Fitting a minibinder to a phage envelope protein

This site on a phage envelope protein from Enterobacteriaceae poses a mixed chemical problem. Its strands and loops expose aromatic and aliphatic side chains among charged ones, so a binder must cover greasy patches without burying charges unpaired.

Target: MELLDMLRDYFEQVRSNSDFLSFLKELRSNNISYYIYFVSTGNVKFVTTTDAFVSMKSNRTILRVNSATCAGKVRLAARRHFTGVTTYDQYCRELARAGVFKWVVDLSDNTRQYWSQDNTILHVENVIQPR

Starting binder, 87 residues: MKLKLIIKYTPTSKPELKDDEWEKSVQEISELTRKSVRKKLKEAGLDVKDLSDLDQIAELLEINGVAEFDYINDKGKSYNVYVKVIQ

Modelled complex:
Amino acid sequence: MELLDMLRDYFEQVRSNSDFLSFLKELRSNNISYYIYFVSTGNVKFVTTTDAFVSMKSNRTILRVNSATCAGKVRLAARRHFTGVTTYDQYCRELARAGVFKWVVDLSDNTRQYWSQDNTILHVENVIQPR
Amino acid sequence: MKLKLIIKYTPTSKPELKDDEWEKSVQEISELTRKSVRKKLKEAGLDVKDLSDLDQIAELLEINGVAEFDYINDKGKSYNVYVKVIQ
Repeated sequence: MELLDMLRDYFEQVRSNSDFLSFLKELRSNNISYYIYFVSTGNVKFVTTTDAFVSMKSNRTILRVNSATCAGKVRLAARRHFTGVTTYDQYCRELARAGVFKWVVDLSDNTRQYWSQDNTILHVENVIQPR
Repeated sequence: MKLKLIIKYTPTSKPELKDDEWEKSVQEISELTRKSVRKKLKEAGLDVKDLSDLDQIAELLEINGVAEFDYINDKGKSYNVYVKVIQ
């Protein structure tokens, strides 16, 4: 099975099922060190421990990302989503309105980092704590 | 109306690299069409050939003024590319 096909299947499970810890386990078993979700497109870039990468392209409608950023809105969007209030699509739209261009999930320190389009970090959270 | 594209790229995938570690090009562009964007990327050394990729890049530049994407050259070397529109 090709790595891209496996990653696509895993990622689809996360979006529909919210079993994120299992997703991280599978990423580690495939030597992924981090991945980047691009909020505007829904594209995902998975980067291996050897700095190679695989890109998973989305057909989602492009979202406008606000050039004015607000870290408080990012924290609220994340809290709302991970406590079950918003869908994945609503989460992305709230993040875009808060100025998030992409987020990075780093498996070395188990963080999710929310980045602006000028490559500044707006918020960092730990992905192994459910709240 | 004339616009400028700041085109930056590096063989690393990390977004926090310092400006002096990026290859940079500044291009003048009059419209953000697939053809014009492809031409300016190629002039910067980035021969992006996939038309659906070019459509998405052009749409991102039109909507957000910023696009970030992967480029793989003819030798198989990979680059992270960042493009910003300024007026």

All structures and outcomes here are computed predictions, with nothing measured. Every mutation is made in the binder, on the best design so far, called the parent sequence.

Binder Ile63, in helix 2, packs against target Ile62 and Arg64, with a backbone hydrogen bond to the latter. With isoleucine 63 to phenylalanine, does the modelled binder hold on more firmly?

Prediction: No, far less firmly. No reliable complex emerges, perhaps because the ring is too bulky here.

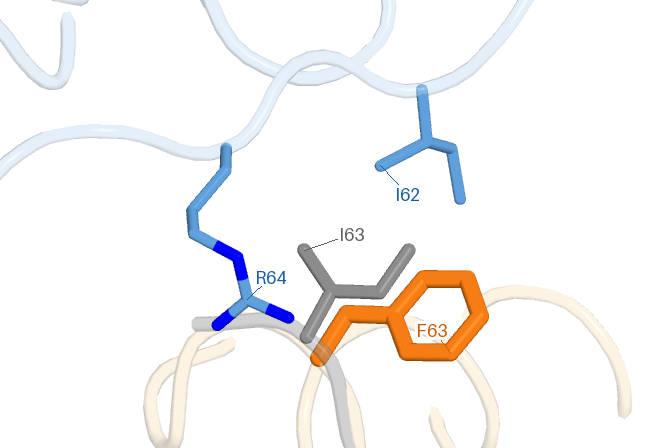
Isoleucine 63 to phenylalanine, old side chain gray and new orange, with target Ile62 and Arg64 in blue. Dashes in these pictures mark polar contacts in a single prediction; the text counts only contacts that most of the models share.

Binder Leu60 rests on target Thr41 and Ile62, a turn from binder Ile63. Does leucine 60 to phenylalanine with isoleucine 63 to valine improve predicted binding?

Prediction: No, it is a large regression, with no dependable pose. Crowding by the ring is plausible, but this variant cannot separate the mutations.

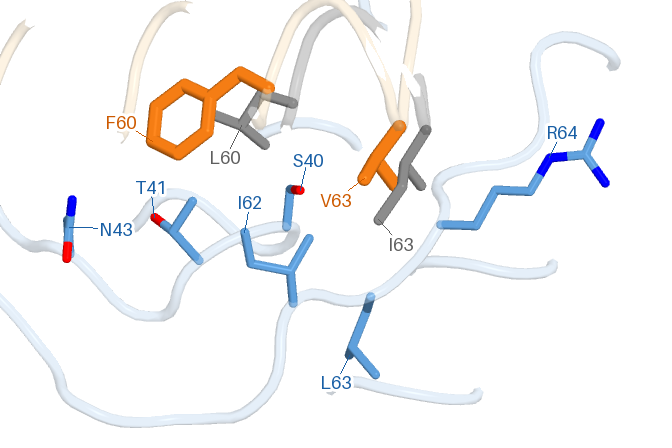
Leucine 60 to phenylalanine and isoleucine 63 to valine, near target Thr41, Ile62 and Arg64.

Binder Lys14 grazes target Tyr34, and binder Tyr82 hydrogen-bonds to the backbone of target Gln117. Would lysine 14 to tyrosine with tyrosine 82 to leucine compromise the predicted hold?

Prediction: Yes, it likely would. Tyr14 packs against target Tyr34, but Leu82 makes no lasting contact and binder Gln56 leaves target Thr41. The lost hydrogen bond may outweigh the new packing.

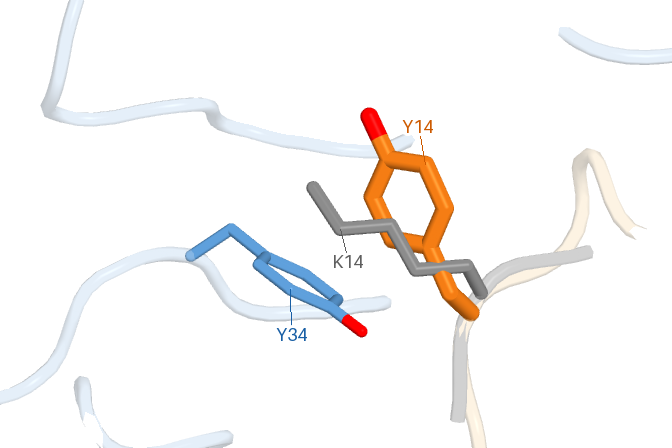
Lysine 14 to tyrosine, beside target Tyr34.

Binder Glu59 and Ile63 both lean on target Ile62. Is glutamate 59 to aspartate with isoleucine 63 to aspartate a predicted gain in affinity?

Prediction: No, affinity falls sharply, and no credible complex forms. Short carboxylates probably cover a hydrophobic side chain poorly.

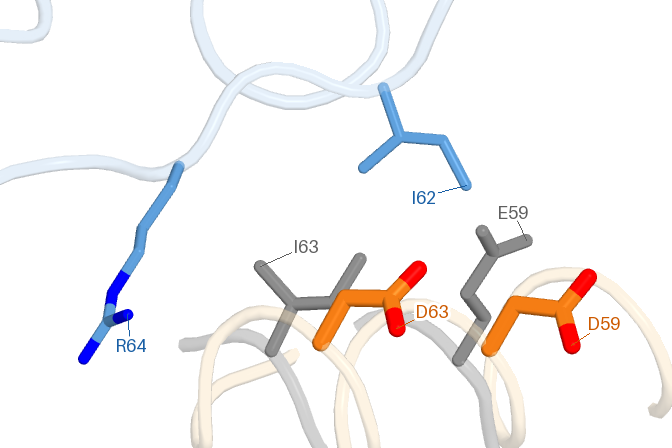
Glutamate 59 and isoleucine 63 each to aspartate, near target Ile62 and Arg64.

Binder Glu68, in strand 3, lies against target Phe38 and Phe101 and forms a salt bridge with Lys102. Is glutamate 68 to valine worth keeping, together with glutamate 59 to threonine at the contact with target Ile62?

Prediction: No, binding declines steeply, leaving the pose uncertain. Valine cannot form the salt bridge, though either mutation could be responsible.

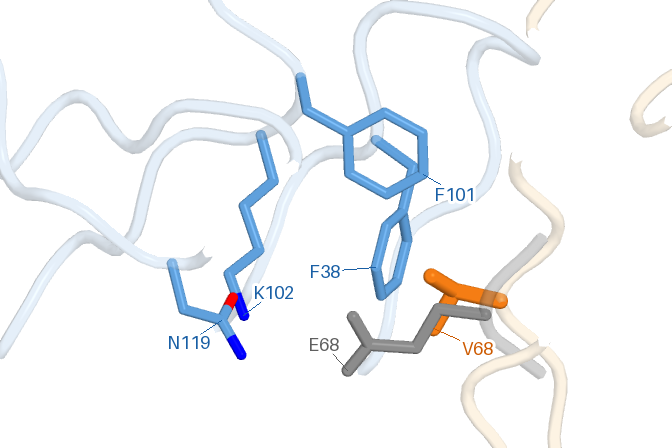
Glutamate 68 to valine, near target Phe38, Phe101 and Lys102.

Binder Ser13, in a loop, only skims target Tyr34, Lys45, Val47 and Asp51. True or false: serine 13 to histidine is expected to outperform the parent sequence.

Prediction: True, and it joins the parent sequence. His13 makes backbone hydrogen bonds with target Tyr34 and Asp51, hydrogen-bonds to Lys45, and packs against Lys45, Val47 and Phe53. Binder Glu16 also settles onto target Trp115. A polar ring seems to suit this mixed patch, reaching farther than serine.

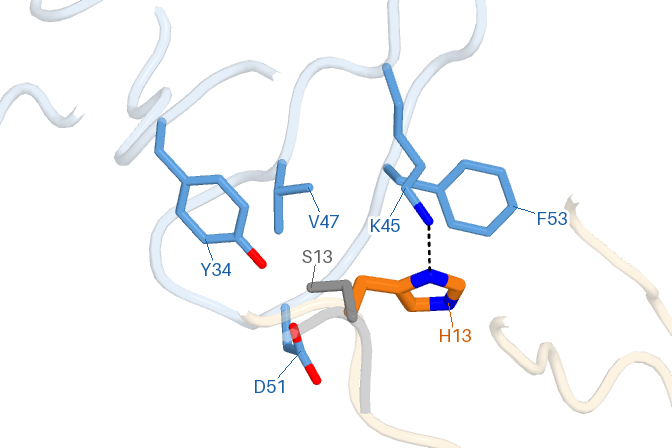
Serine 13 to histidine, among target Tyr34, Lys45, Val47, Asp51 and Phe53.

Binder Ile63 covers target Ile62, while binder Glu68 pairs with target Lys102. Do isoleucine 63 to tryptophan and glutamate 68 to tryptophan together give a firmer modelled hold?

Prediction: No, a far weaker one, without a trustworthy pose. Added bulk and lost charge are both plausible causes.

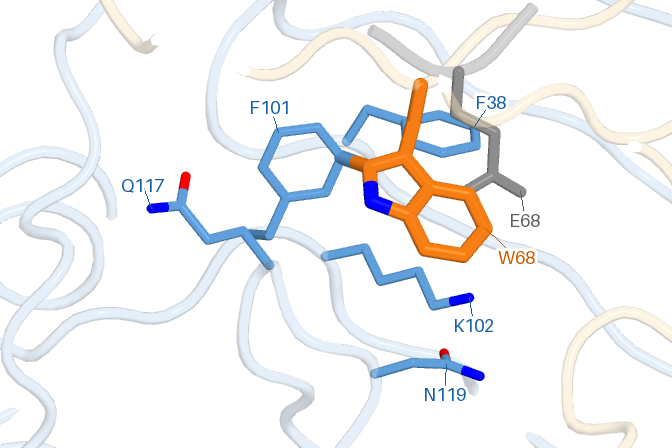
Glutamate 68 to tryptophan, near target Phe38, Phe101 and Lys102.

Binder His13 sits on the patch around target Lys45, and binder Ile63 on target Ile62 and Arg64. Does histidine 13 to glutamine with isoleucine 63 to valine improve computed binding?

Prediction: No, it is about the same, and the parent sequence stays. Gln13 keeps the hydrogen bonds to target Tyr34 and Lys45, and Val63 keeps isoleucine's contacts. Both appear adequate substitutes, which casts suspicion on Phe60 in the earlier pairing with Val63.

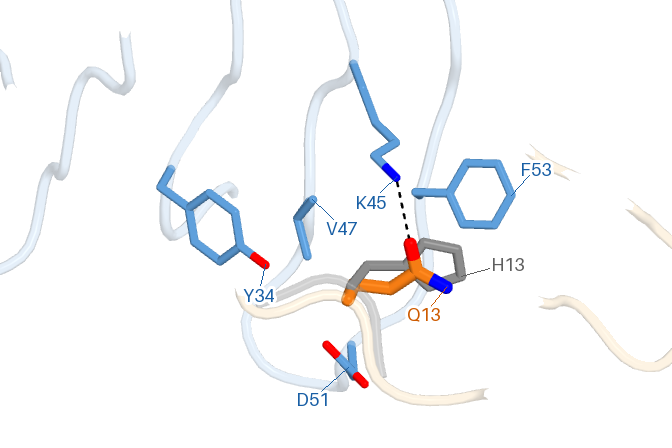
Histidine 13 to glutamine, near target Tyr34, Lys45 and Phe53.

Binder Glu16 touches target Trp115, and binder Lys84 forms a salt bridge with target Asp118. Would glutamate 16 to glutamine with lysine 84 to isoleucine compromise the predicted hold?

Prediction: Yes, it likely loosens. Gln16 stays on target Trp115, but Ile84 finds no steady partner, and binder His13 loses its bond to target Asp51. The missing salt bridge is a likely cost.

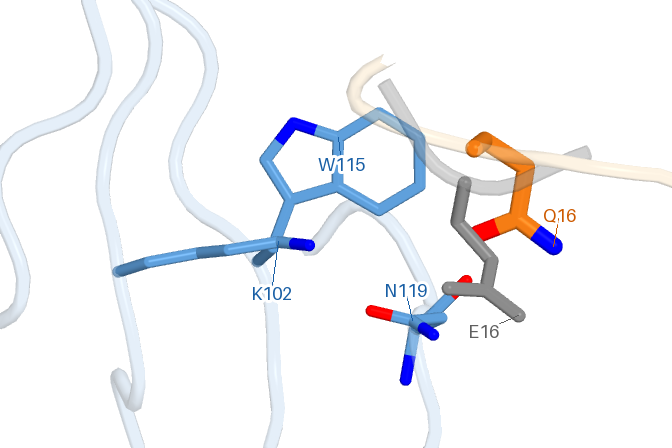
Glutamate 16 to glutamine, near target Lys102, Trp115 and Asn119.

Binder Ile63 meets target Ile62 and Arg64, and binder Glu68 meets target Phe38, Phe101 and Lys102. Does isoleucine 63 to tryptophan with glutamate 68 to tyrosine raise predicted affinity?

Prediction: No, it drops greatly, and the binder has no convincing placement. Again, two rings may crowd the interface while sacrificing a charge pair.

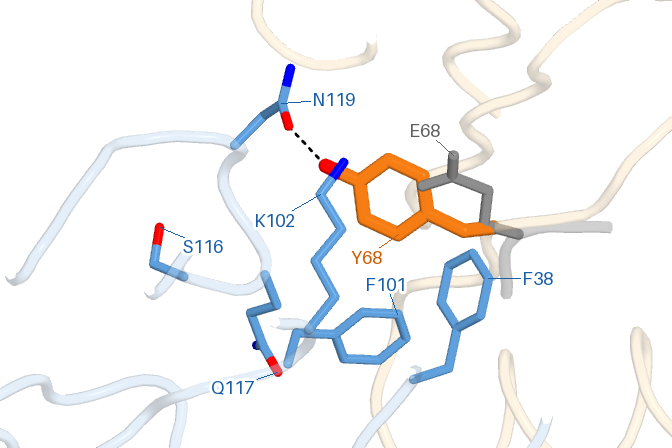
Glutamate 68 to tyrosine, near target Phe38, Phe101 and Lys102.

Binder His13 hydrogen-bonds to target Lys45, which binder Asn80, in strand 4, scarcely reaches. Is histidine 13 to arginine with asparagine 80 to histidine worth keeping?

Prediction: No, binding declines. His80 gains hydrogen bonds to target Tyr34 and Lys45, but Arg13 retains only the backbone bond to Tyr34. A long cation may sit poorly beside the target's lysine.

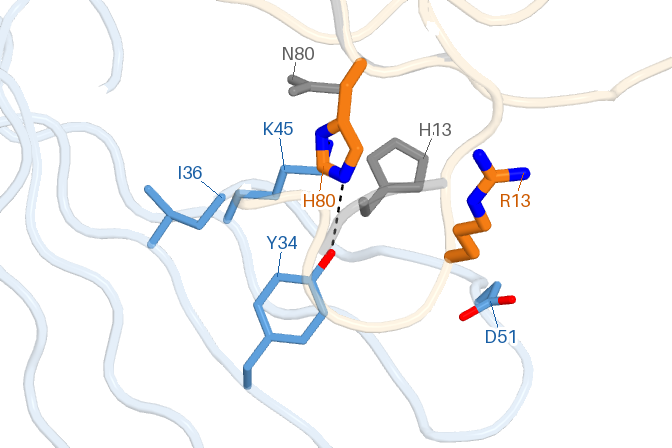
Histidine 13 to arginine and asparagine 80 to histidine near target Tyr34 and Lys45, with the old binder laid onto the new pose.

Binder Glu16 contacts target Trp115, and binder Val66, in strand 3, contacts target Phe101 and Gln117. True or false: glutamate 16 to glutamine with valine 66 to isoleucine is expected to beat the parent sequence.

Prediction: False, they roughly tie, so neither mutation is kept. Ile66 has the same partners, while Gln16 only brushes the target. Binder Lys14 gains a salt bridge to target Asp106 as binder His13 loses its backbone bonds, changes that may cancel.

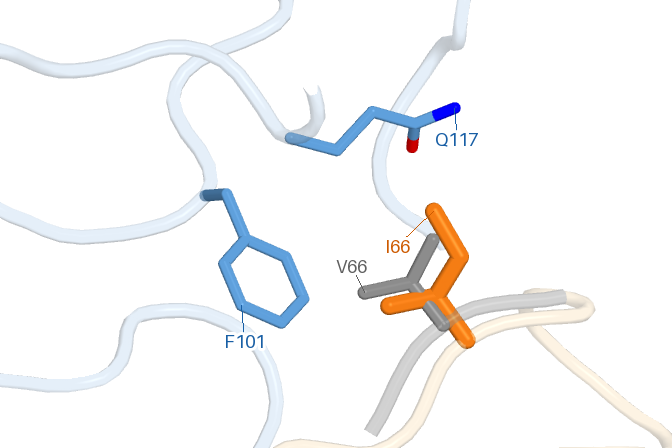
Valine 66 to isoleucine, beside target Phe101 and Gln117.

Binder Leu60 covers target Thr41 and Ile62, and binder Asn64 hydrogen-bonds to the backbone of target Leu63 and Val65. With leucine 60 to proline and asparagine 64 to glycine, is the modelled hold firmer?

Prediction: No, it is less firm. The pose shifts: Pro60 hardly reaches target Arg64, Gly64 makes a backbone bond to target Gln117, and helix 2 loses its packing on target Ile62. Both replacements tend to destabilize helices, which may explain this.

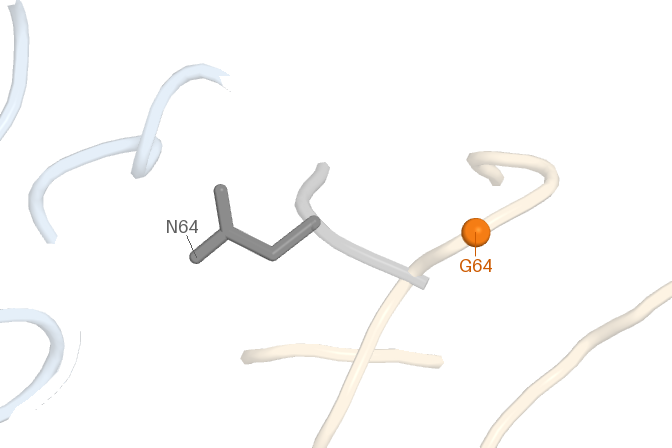
Asparagine 64 to glycine, with the old binder laid onto the new pose.

Binder Glu16 rests on target Trp115, while binder Gln56, in helix 2, touches target Thr41 and hydrogen-bonds to Asn43. Does glutamate 16 to glycine with glutamine 56 to glutamate improve predicted binding?

Prediction: Yes, and both enter the parent sequence. Glu56 keeps those contacts and adds a salt bridge to target Lys57. Gly16 largely releases target Trp115, and binder Pro15 packs there instead. Either the charge pair or the rearranged loop could supply the gain.

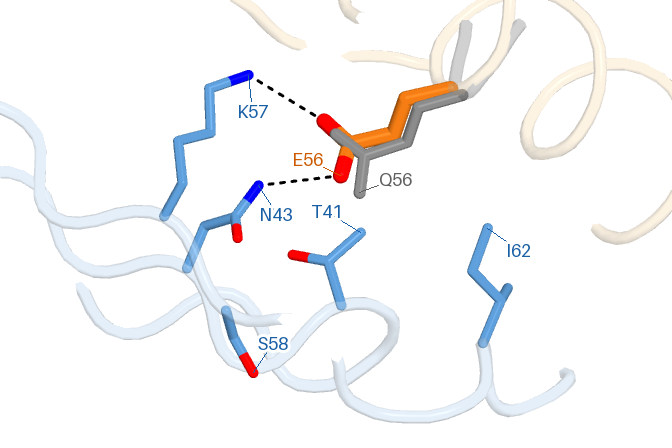
Glutamine 56 to glutamate, near target Thr41, Asn43 and Lys57.

Binder Ile63 still touches target Ile62 and Arg64, whereas the binder's terminal Gln87 has no stable contact. Would isoleucine 63 to valine with glutamine 87 to asparagine compromise the predicted hold?

Prediction: Unlikely; it stays about the same, and neither is adopted. Val63 preserves the contacts and Asn87 remains unengaged.

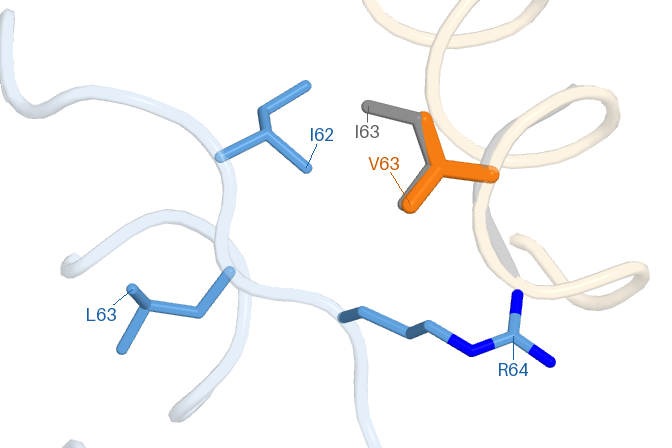
Isoleucine 63 to valine, near target Ile62, Leu63 and Arg64.

At that same contact with target Ile62 and Arg64, does isoleucine 63 to valine alone raise computed affinity?

Prediction: No, affinity is essentially unchanged, and Ile63 stays. Valine packs against both residues, though without the backbone hydrogen bond this time. A smaller branched hydrocarbon apparently suffices.

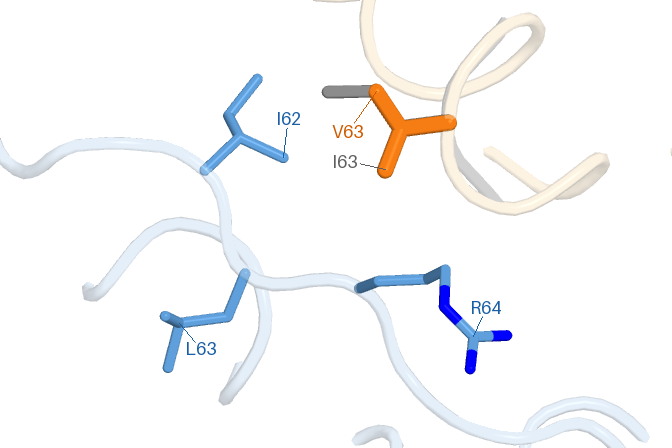
Isoleucine 63 to valine alone, beside target Ile62, Leu63 and Arg64.

Binder Lys14 now makes a backbone hydrogen bond to target Tyr34, and binder Leu60 lies on target Thr41 and Ile62. Is lysine 14 to arginine with leucine 60 to glutamine worth keeping?

Prediction: Yes, binding improves, and both are carried forward. Arg14 keeps the backbone bond, and Gln60 touches only target Thr41. Binder Asn64 gains packing on target Val65, while binder Glu56 loses it on Thr41. These contacts do not clearly explain the gain.

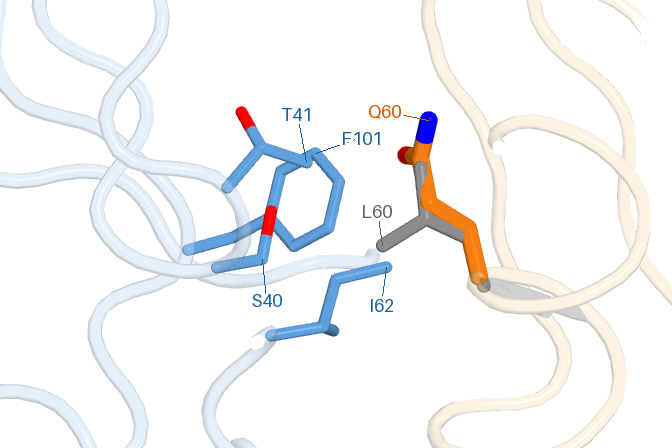
Leucine 60 to glutamine, near target Ser40, Thr41, Ile62 and Phe101.

Binder Ile63 remains against target Ile62 and Arg64. True or false: isoleucine 63 to glutamine is expected to outperform the parent sequence.

Prediction: False, it underperforms. Gln63 keeps target Ile62 and the backbone bond but no longer packs against Arg64, and binder His13 and Asn64 lose some packing too. A flexible polar chain probably fits less snugly than a branched hydrocarbon.

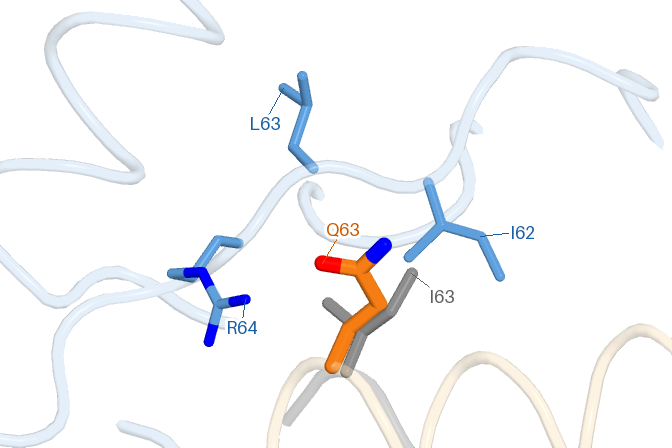
Isoleucine 63 to glutamine, near target Ile62, Leu63 and Arg64.

The best design carries His13, Arg14, Gly16, Glu56 and Gln60, and is predicted to bind far better than the start.

Final binder: MKLKLIIKYTPTHRPGLKDDEWEKSVQEISELTRKSVRKKLKEAGLDVKDLSDLDEIAEQLEINGVAEFDYINDKGKSYNVYVKVIQ

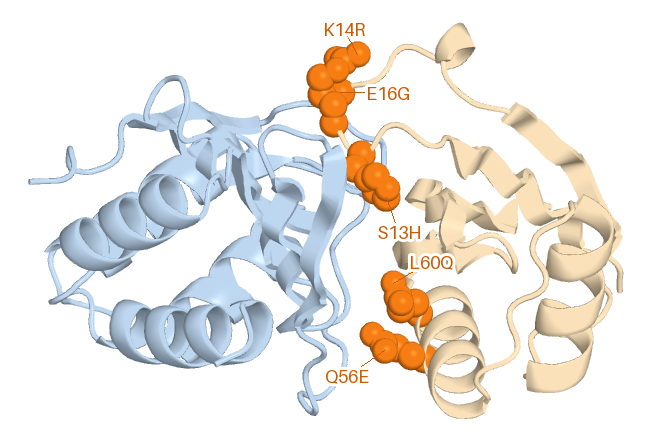
The final complex, target pale blue and binder pale orange, with mutated side chains as orange spheres.

The predictions favor a binder loop with histidine or glutamine at 13, hydrogen-bonding to target Tyr34 and Lys45, and Pro15 against target Trp115. In helix 2 they favor acids at 53 and 56 facing target Lys57, isoleucine or valine at 63, and Asn64 bonded to the target backbone. Position 60 accepts glutamine.

On the binder's strands, they favor keeping Val66 on target Phe101, Tyr82 bonded to target Gln117, and the salt bridges from Glu68, Asp70 and Lys84 to target Lys102, Lys45 and Asp118, respectively, though none is tested alone. They disfavor aromatic or polar side chains at 63 and, on evidence from paired mutations only, rings at 60 or 68, arginine at 13, broken charge pairs, and proline or glycine in the contacting helix.